Designing a Nanobody Against a Bacterial Polymerase Beta Nucleotidyltransferase Domain Protein

The surface that the binder covers on this target is mostly greasy, with charged residues around it. Helices contribute leucines, a histidine and several acidic and basic side chains, while neighboring strands add a hydrophobic stripe and exposed backbone. The target is a bacterial protein with a polymerase beta nucleotidyltransferase domain, and the binder is a nanobody, a single antibody domain that reaches its target mainly through three loops, CDR1 to CDR3.

Target sequence: MPPGIKERLHLLTPLFEEGVLLVYLFGSLLKSEISRDVDLAVLPAKEDLGSLREKVYEALDTLRIDLVNLKTASPLLRFEVIKTGVLIYKKDEGIENDFELNTIKEYRDTIHLRKMQAKMLEERINRWS

Starting nanobody sequence: QVQLVESGGGLVQPGRSLRLSCAASGYTISNRAMAWYRQAPGKQRELVASIFTGGFTLYADSVKGRFTISRDNGKNTVYLQMNSLKPEDTAVYYCNVGGDKYWGQGTQVTVSS

Co-folded model of the target and the binder:
């Protein structure tokens, strides 16, 4: 985690209390201190993040923040977030459980589509060689 | 009405341990990030440790491995266990609700032989 972000991350909590249900910290930030970007995955109460992105940039005094909207994210991305991320904010316990269970179910329900997409890509690669 | 009260500071020799407490009243901390800061004379206030609602914790590099932040939501209290204390840890320690204006009065920690 970049040093300036590590020291300021806890300051974001007031921003989440209005219209946010869950926030995960995820991606390369968790695995490397040399990561230049912070990845925050946000589950908003409404359809979009509103002004949250701008408020986060201002609070952290950096543009090295990538915010992902979990309501519009793909089933694969949602699954990667709950599998590899750490939860830094939850409005209540029931929301976390519901989101994670629904994410797992949706991931499983779409597995055949992902297998078909991988096969089509493999066929394109083989035609190149 | 909101009050944060730090306690547990004192004068100790290098290598010893102290446990700081921050009791909150008029405010429920269970859904908030909590932080410990410290300020040595002539220096800027610095973050020591933070704990998030999901249980995730962060530490300043200077205290990592020696200090542990924790909380007891039932007691509305956050703790800082400080092991292997060094003279460089001498400061007034403050607790803060992350991002809010509410601060405790601070507790002095002095590490000296």

Everything here is computed: no binder was made or tested, and both the structures and the effects on binding are predictions. Residues are numbered sequentially along each chain as shown.

In the starting model, binder Arg32 in CDR1 forms a salt bridge with target Glu17. Binder Phe52 in CDR2 sits against target Leu9, His10 and Ile88, and binder Phe56 lies against target Leu25 and Val86. Between them, the side chain of binder Thr53 hydrogen-bonds to the target backbone at Ile88 and Lys90. Binder Leu58 covers target Met1 and Lys6. Several framework and loop residues of the binder gather around target His10. Each design below alters the working design, meaning the best one so far.

1. Design 1 makes the change p.Arg32Tyr in CDR1. Regarding the target, this variant is predicted to be a far worse binder than the working design, which stays as it was. Arg32 packs against target Glu17 and pairs with its charge. The model gives no trustworthy placement for Tyr32, but a neutral tyrosine cannot form that salt bridge, which probably contributes to the loss.

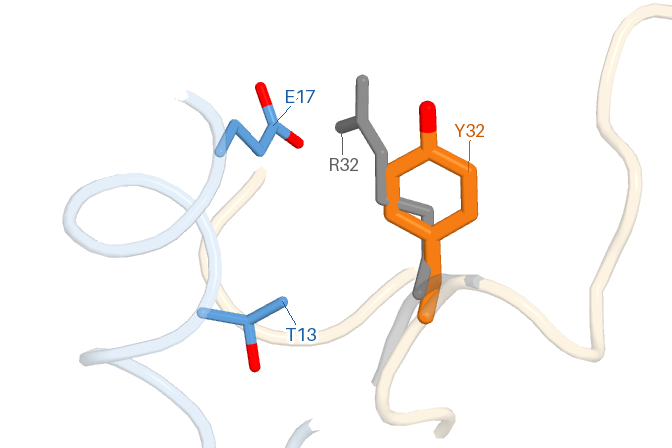
Close-up of p.Arg32Tyr, with the old side chain in gray, the new one in orange and target residues Thr13 and Glu17 in blue. Dashes in these pictures mark polar contacts in a single prediction; the text goes by what most predictions agree on, which may be fewer bonds.

2. Design 2 makes the change p.Leu58Asn in CDR2. Once this variant is considered, binding to the target is expected to decrease relative to the working design, which is kept. Leu58 covers target Met1 and Lys6; Asn58 touches Lys6 and Glu7 instead. Elsewhere, binder Asn31 gains contacts with target Lys90 and Lys91, and binder Arg32 gains one with Tyr89, while Thr53 loses its hydrogen bond to the Lys90 backbone. A likely reason is that polar asparagine is a poor replacement for leucine's greasy contact with Met1.

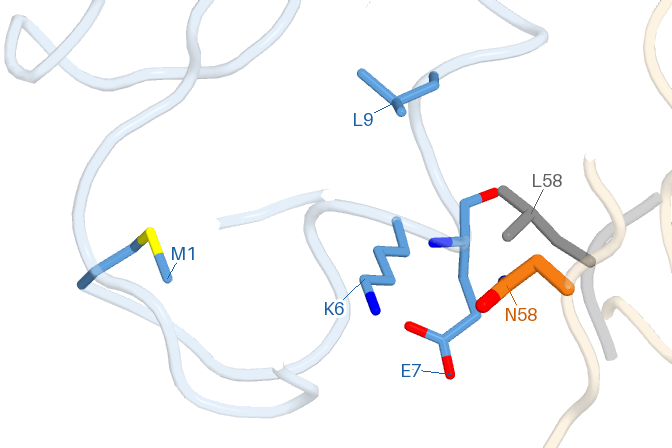
Close-up of p.Leu58Asn, with target residues Met1, Lys6, Glu7 and Leu9.

3. Design 3 makes the change p.Arg32Lys in CDR1. Relative to the working design, it is predicted to favor complex formation with the target, and it becomes the new working design. Arg32 both packs against target Glu17 and forms a salt bridge with it; Lys32 keeps the salt bridge. Retaining the positive charge plausibly explains why lysine is tolerated where tyrosine is not, but the contacts do not show why it should surpass arginine.

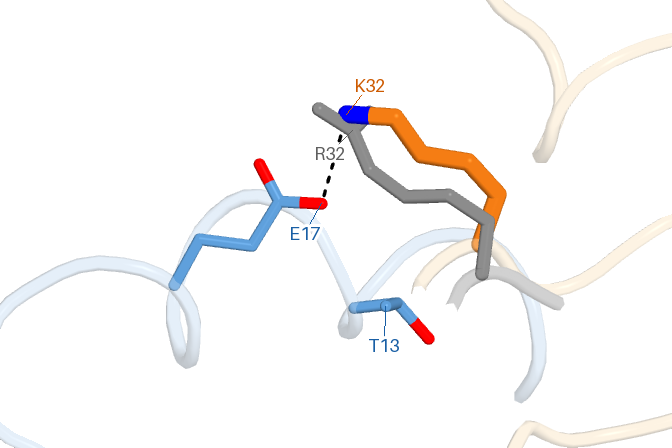
Close-up of p.Arg32Lys, with target residues Thr13 and Glu17.

4. Design 4 makes the change p.Phe56Tyr in CDR2. This change within the binding region is predicted to disfavor binding to the target strongly, so the working design stands. Phe56 rests on target Leu25, Val86 and Ile88. Tyr56 keeps all three and adds Leu30, but the binder loses Leu58's contact with target Leu9, and both the Tyr59 backbone hydrogen bond and the Asp61 salt bridge to target Lys6. The added hydroxyl is probably unwelcome among such greasy neighbors.

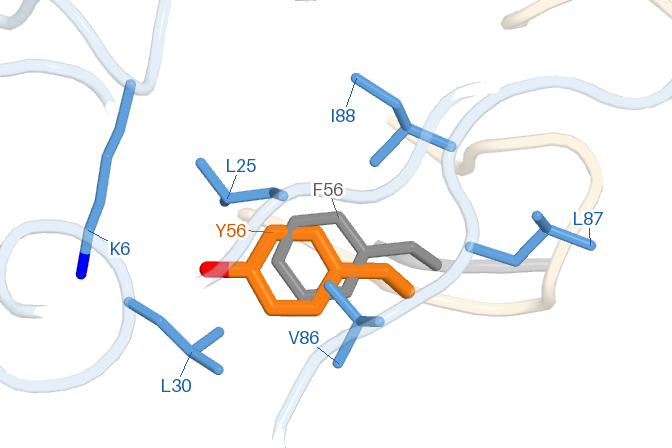
Close-up of p.Phe56Tyr, with target residues Lys6, Leu25, Leu30, Val86, Leu87 and Ile88.

5. Design 5 makes the change p.Phe52Tyr in CDR2. Regarding the target, this variant is predicted to be a worse binder than the working design, which is retained. Phe52 lies against target Leu9, His10 and Ile88. Tyr52 keeps those contacts and adds a side-chain hydrogen bond to the His10 backbone. Binder Gly54 also gains a backbone hydrogen bond with target Leu87, and Phe56 reaches Leu30. Against this, Thr53 loses its hydrogen bond to the Ile88 backbone, Phe56 its contact with Ile88, and Leu58 its contact with Leu9. Perhaps the extra polar group costs more in this greasy spot than its hydrogen bond returns.

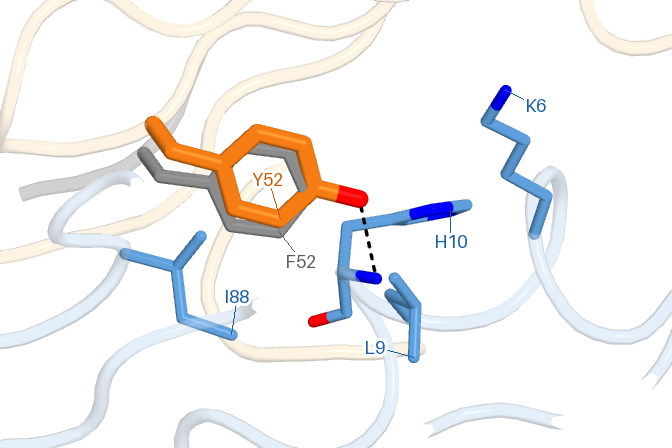
Close-up of p.Phe52Tyr, with target residues Lys6, Leu9, His10 and Ile88.

6. Design 6 makes the change p.Phe52Ile in CDR2. Once this variant is considered, binding to the target is expected to decrease sharply relative to the working design, which is unchanged. Phe52 contacts target Leu9, His10 and Ile88, but the model cannot place Ile52 reliably, so there are no new contacts to compare. Isoleucine is greasy but has no aromatic ring, and that missing ring may be what matters.

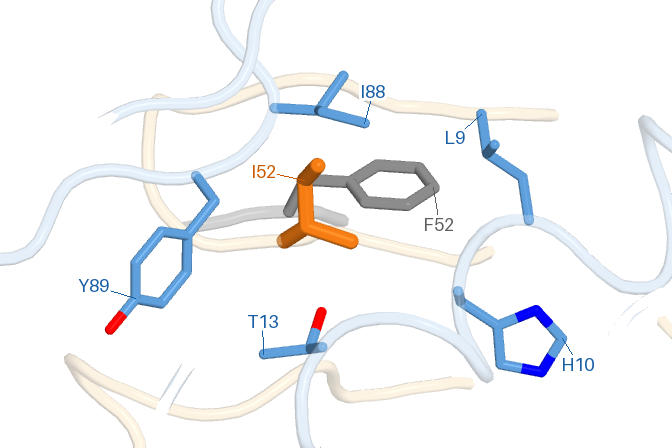
Close-up of p.Phe52Ile, laid onto the earlier design's pose, with target residues Leu9, His10, Thr13, Ile88 and Tyr89.

7. Design 7 makes the change p.Phe52Thr in CDR2. Relative to the working design, it is predicted to disfavor complex formation with the target by a wide margin, and it is not carried forward. The same Phe52 contacts with target Leu9, His10 and Ile88 are at stake, and again the variant's pose is too uncertain to read. Threonine is smaller, more polar and not aromatic, so it likely covers this patch poorly.

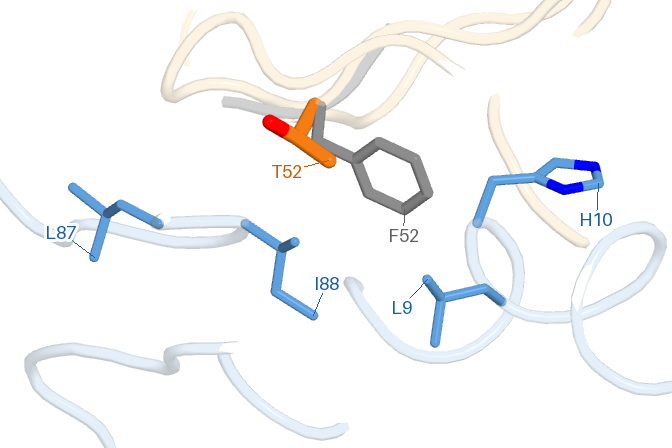
Close-up of p.Phe52Thr, laid onto the earlier design's pose, with target residues Leu9, His10, Leu87 and Ile88.

8. Design 8 makes the change p.Phe52Gln in CDR2. This change within the binding region is predicted to disfavor binding to the target strongly, leaving the working design in place. Phe52 offers a ring to target Leu9, His10 and Ile88; glutamine offers a polar amide, and its placement is unreliable. The mismatch between a polar side chain and a largely greasy patch is a reasonable suspect.

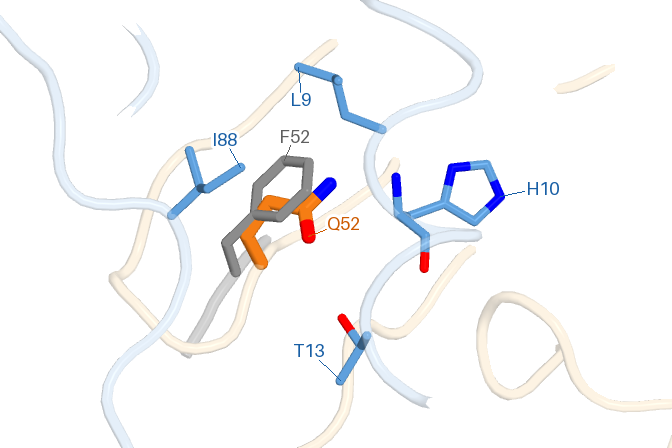
Close-up of p.Phe52Gln, with target residues Leu9, His10, Thr13 and Ile88.

9. Design 9 makes the change p.Gly99Trp in CDR3. Regarding the target, this variant is predicted to be a far worse binder than the working design, which remains. Gly99 only grazes target His10 and Leu11. Trp99 has no dependable modelled position, so its contacts cannot be compared. The largest side chain replaces the smallest here, and there may simply be no room for it.

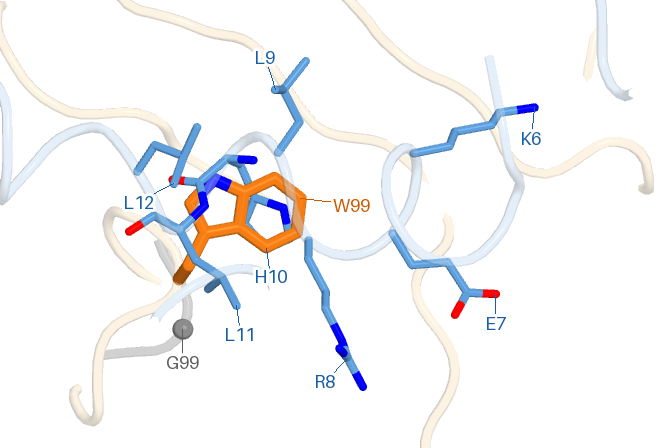
Close-up of p.Gly99Trp, laid onto the earlier design's pose, with target residues Lys6, Glu7, Arg8, Leu9, His10, Leu11 and Leu12.

10. Design 10 makes the change p.Thr53Phe in CDR2. Once this variant is considered, binding to the target is expected to decrease greatly relative to the working design, which is kept. The Thr53 side chain hydrogen-bonds to the target backbone at Ile88 and Lys90 and touches Tyr89. Phenylalanine cannot make those side-chain hydrogen bonds, and the model finds no convincing place for it; its bulk may be part of the problem.

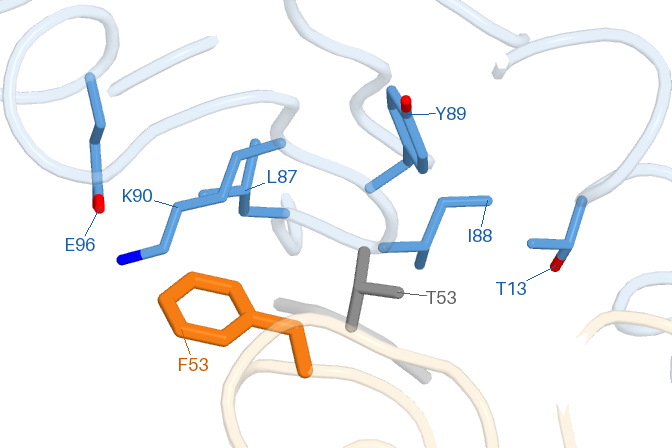
Close-up of p.Thr53Phe, with target residues Thr13, Leu87, Ile88, Tyr89, Lys90 and Glu96.

11. Design 11 makes the change p.Thr53Pro in CDR2. Relative to the working design, it is predicted to favor complex formation with the target, and it becomes the new working design. Thr53's two hydrogen bonds disappear, while Pro53 packs against target Leu87, Ile88 and Tyr89. The whole pose shifts. Binder Asn31 now packs on target Lys90, shares a backbone hydrogen bond with it, and uses its side chain to hydrogen-bond to the Lys91 backbone. In exchange, Phe56 leaves Ile88, Leu58 leaves Leu9, and the Tyr59 backbone hydrogen bond to Lys6 is lost. The new Asn31 contacts may repay the lost ones.

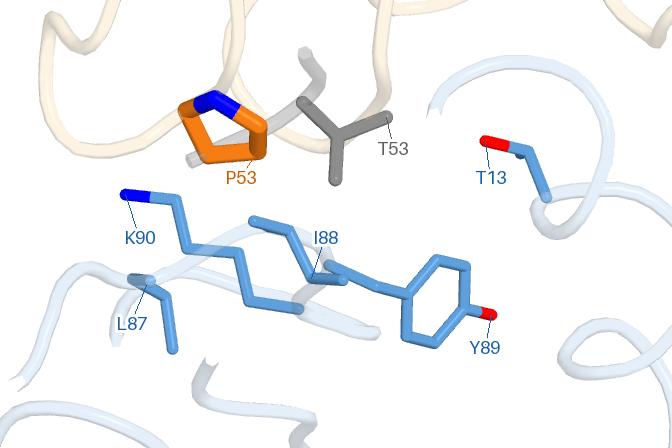
Close-up of p.Thr53Pro, with target residues Thr13, Leu87, Ile88, Tyr89 and Lys90.

12. Design 12 makes the change p.Leu58Val in CDR2. This change within the binding region is predicted to favor binding to the target, and it is carried forward as the new working design. In the shifted pose Leu58 touches only target Lys6; Val58 touches Lys6 and Glu7. Asn58 reached the same pair in an earlier background and was predicted worse, so the added contact alone is not a sufficient explanation. Valine's being nonpolar may matter as well.

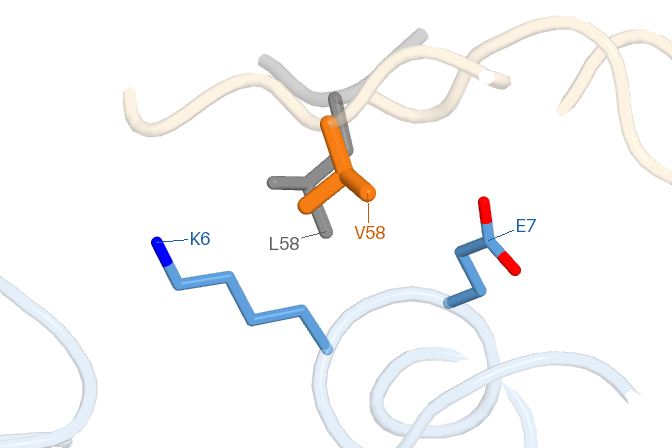
Close-up of p.Leu58Val, with target residues Lys6 and Glu7.

13. Design 13 makes the change p.Phe56Arg in CDR2. Regarding the target, this variant is predicted to be a far worse binder than the working design, which stands. Phe56 now packs against target Lys6, Leu25, Leu30 and Val86. Arg56 has no reliable modelled position. A positive charge is likely a poor match for three greasy residues and a lysine of the same charge.

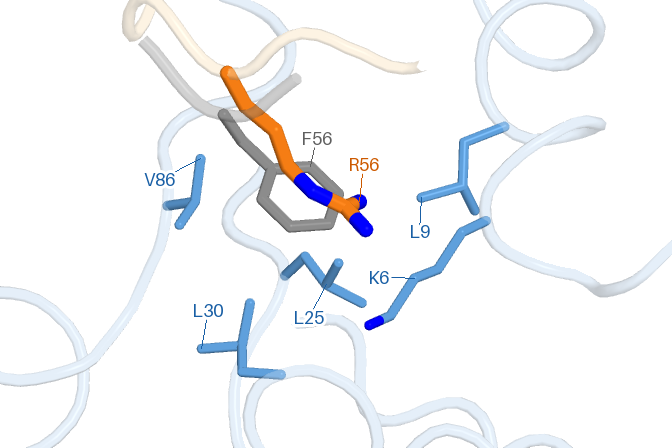
Close-up of p.Phe56Arg, with target residues Lys6, Leu9, Leu25, Leu30 and Val86.

14. Design 14 makes the change p.Tyr59Arg in CDR2. Once this variant is considered, binding to the target is expected to stay about level with the working design, which is not replaced. Tyr59 makes only marginal contact with target Glu7, and so does Arg59. Although the charges are opposite, no salt bridge appears in the model, which fits the absence of a clear effect.

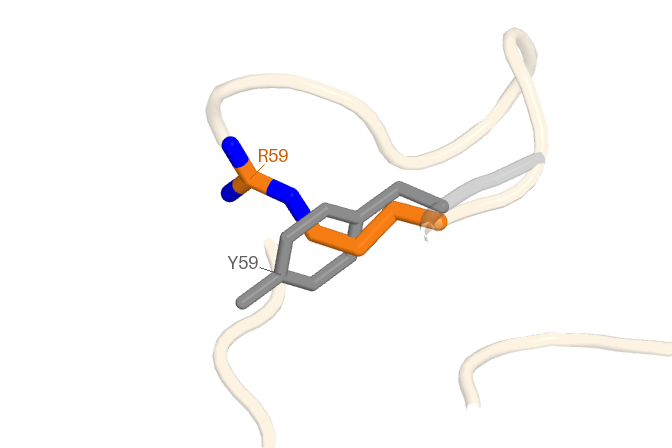
Close-up of p.Tyr59Arg, where no target residue is close enough to be drawn.

15. Design 15 makes the change p.Phe52Leu in CDR2. Relative to the working design, it is predicted to disfavor complex formation with the target strongly, and the working design is retained. Leu52 still contacts target Leu9, His10 and Ile88, just as Phe52 does, and Phe56 gains Leu9. However, Asn31 loses its packing and backbone hydrogen bond with target Lys90, and Lys32 loses contact with Thr13. Since leucine is greasy too, the missing aromatic ring is the likelier culprit.

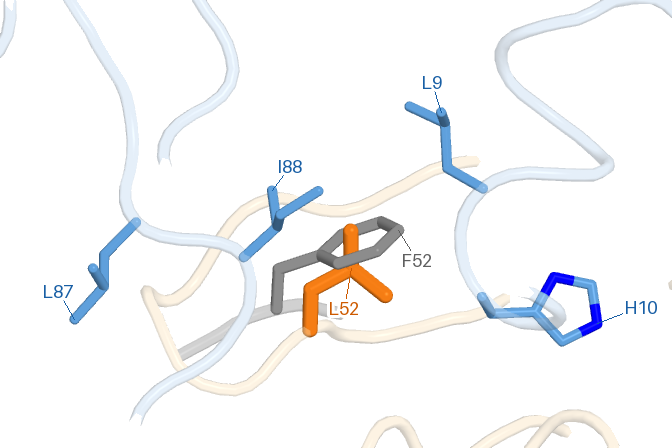
Close-up of p.Phe52Leu, with target residues Leu9, His10, Leu87 and Ile88.

16. Design 16 makes the change p.Gly98Met in CDR3. This change within the binding region is predicted to have a roughly neutral influence on binding to the target, so the working design stays. Gly98 hardly meets target Pro14, whereas Met98 packs on Pro14 and Glu17. Meanwhile, the Asn31 side chain loses its hydrogen bond to the Lys91 backbone. The gain and the loss may roughly cancel.

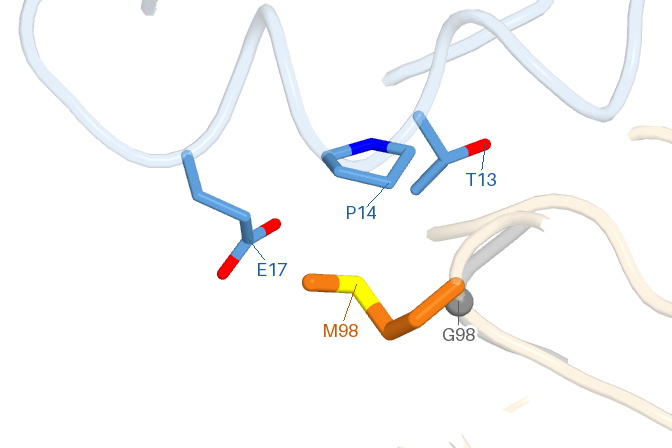
Close-up of p.Gly98Met, with target residues Thr13, Pro14 and Glu17.

17. Design 17 makes the change p.Pro53Ile in CDR2. Regarding the target, this variant is predicted to be a far worse binder than the working design, which is kept. Pro53 packs on target Leu87 and Ile88; Ile53 touches those and also Tyr89 and Lys90. Yet Asn31 loses its packing and backbone hydrogen bond with Lys90, and Lys32 loses Thr13. The extra local contacts probably do not make up for those losses.

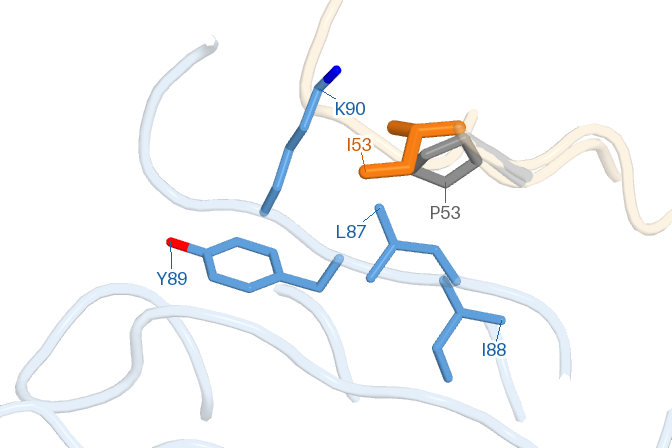
Close-up of p.Pro53Ile, with target residues Leu87, Ile88, Tyr89 and Lys90.

18. Design 18 makes the change p.Phe56Ala in CDR2. Once this variant is considered, binding to the target is expected to decrease relative to the working design, which again stands. Phe56 packs on target Lys6, Leu25, Leu30 and Val86, and Ala56 keeps only Val86. Alanine is nonpolar but small, so it likely leaves much of this greasy patch uncovered.

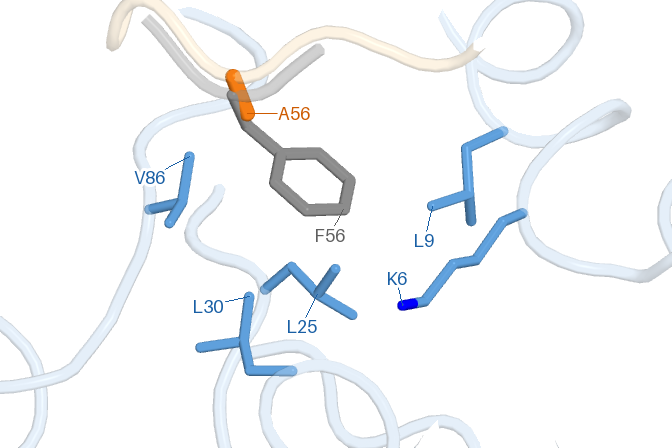
Close-up of p.Phe56Ala, with target residues Lys6, Leu9, Leu25, Leu30 and Val86.

The best design overall is therefore the one carrying p.Arg32Lys/p.Thr53Pro/p.Leu58Val, predicted to bind far better than the starting nanobody. Its interface is modelled with confidence.

Final nanobody sequence: QVQLVESGGGLVQPGRSLRLSCAASGYTISNKAMAWYRQAPGKQRELVASIFPGGFTVYADSVKGRFTISRDNGKNTVYLQMNSLKPEDTAVYYCNVGGDKYWGQGTQVTVSS

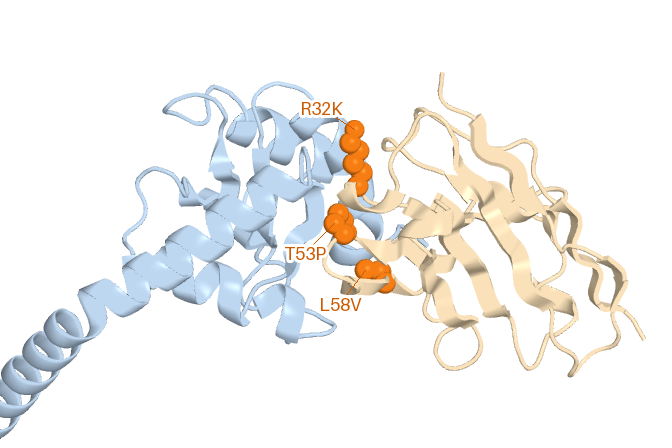
The whole final complex, with the target in pale blue, the binder in pale orange, and the side chains that differ from the start as orange spheres.

What does this target want from a binder? The predictions favor two phenylalanines in CDR2. At position 52, facing target Leu9, His10 and Ile88, every replacement tried is predicted to be worse, including greasy ones and tyrosine, so the position seems to need a plain aromatic ring. At position 56, facing target Lys6, Leu25, Leu30 and Val86, the side chain should be large and greasy: a hydroxyl, a charge or a cut to alanine is each predicted to hurt.

Position 32 favors a positive charge opposite target Glu17, with lysine ahead of arginine for reasons the contacts leave open. Position 53 favors proline, but neither phenylalanine nor isoleucine, so greasiness alone is not enough there. The accompanying Asn31 contacts with target Lys90 and Lys91 may help, though they also appeared in the weaker Asn58 design. Position 58 favors a modest nonpolar side chain such as valine over asparagine.

At the edges, position 59 tolerates arginine and position 98 tolerates methionine, with no clear predicted gain from either, while tryptophan at position 99 is best avoided. The binder residues around target His10, namely Ala33, Ala35, Tyr37, Leu47 and Ser50, were never varied, so their importance remains an open question. The broader lesson is that counting contacts can mislead: several changes keep or add them and are still predicted to bind worse.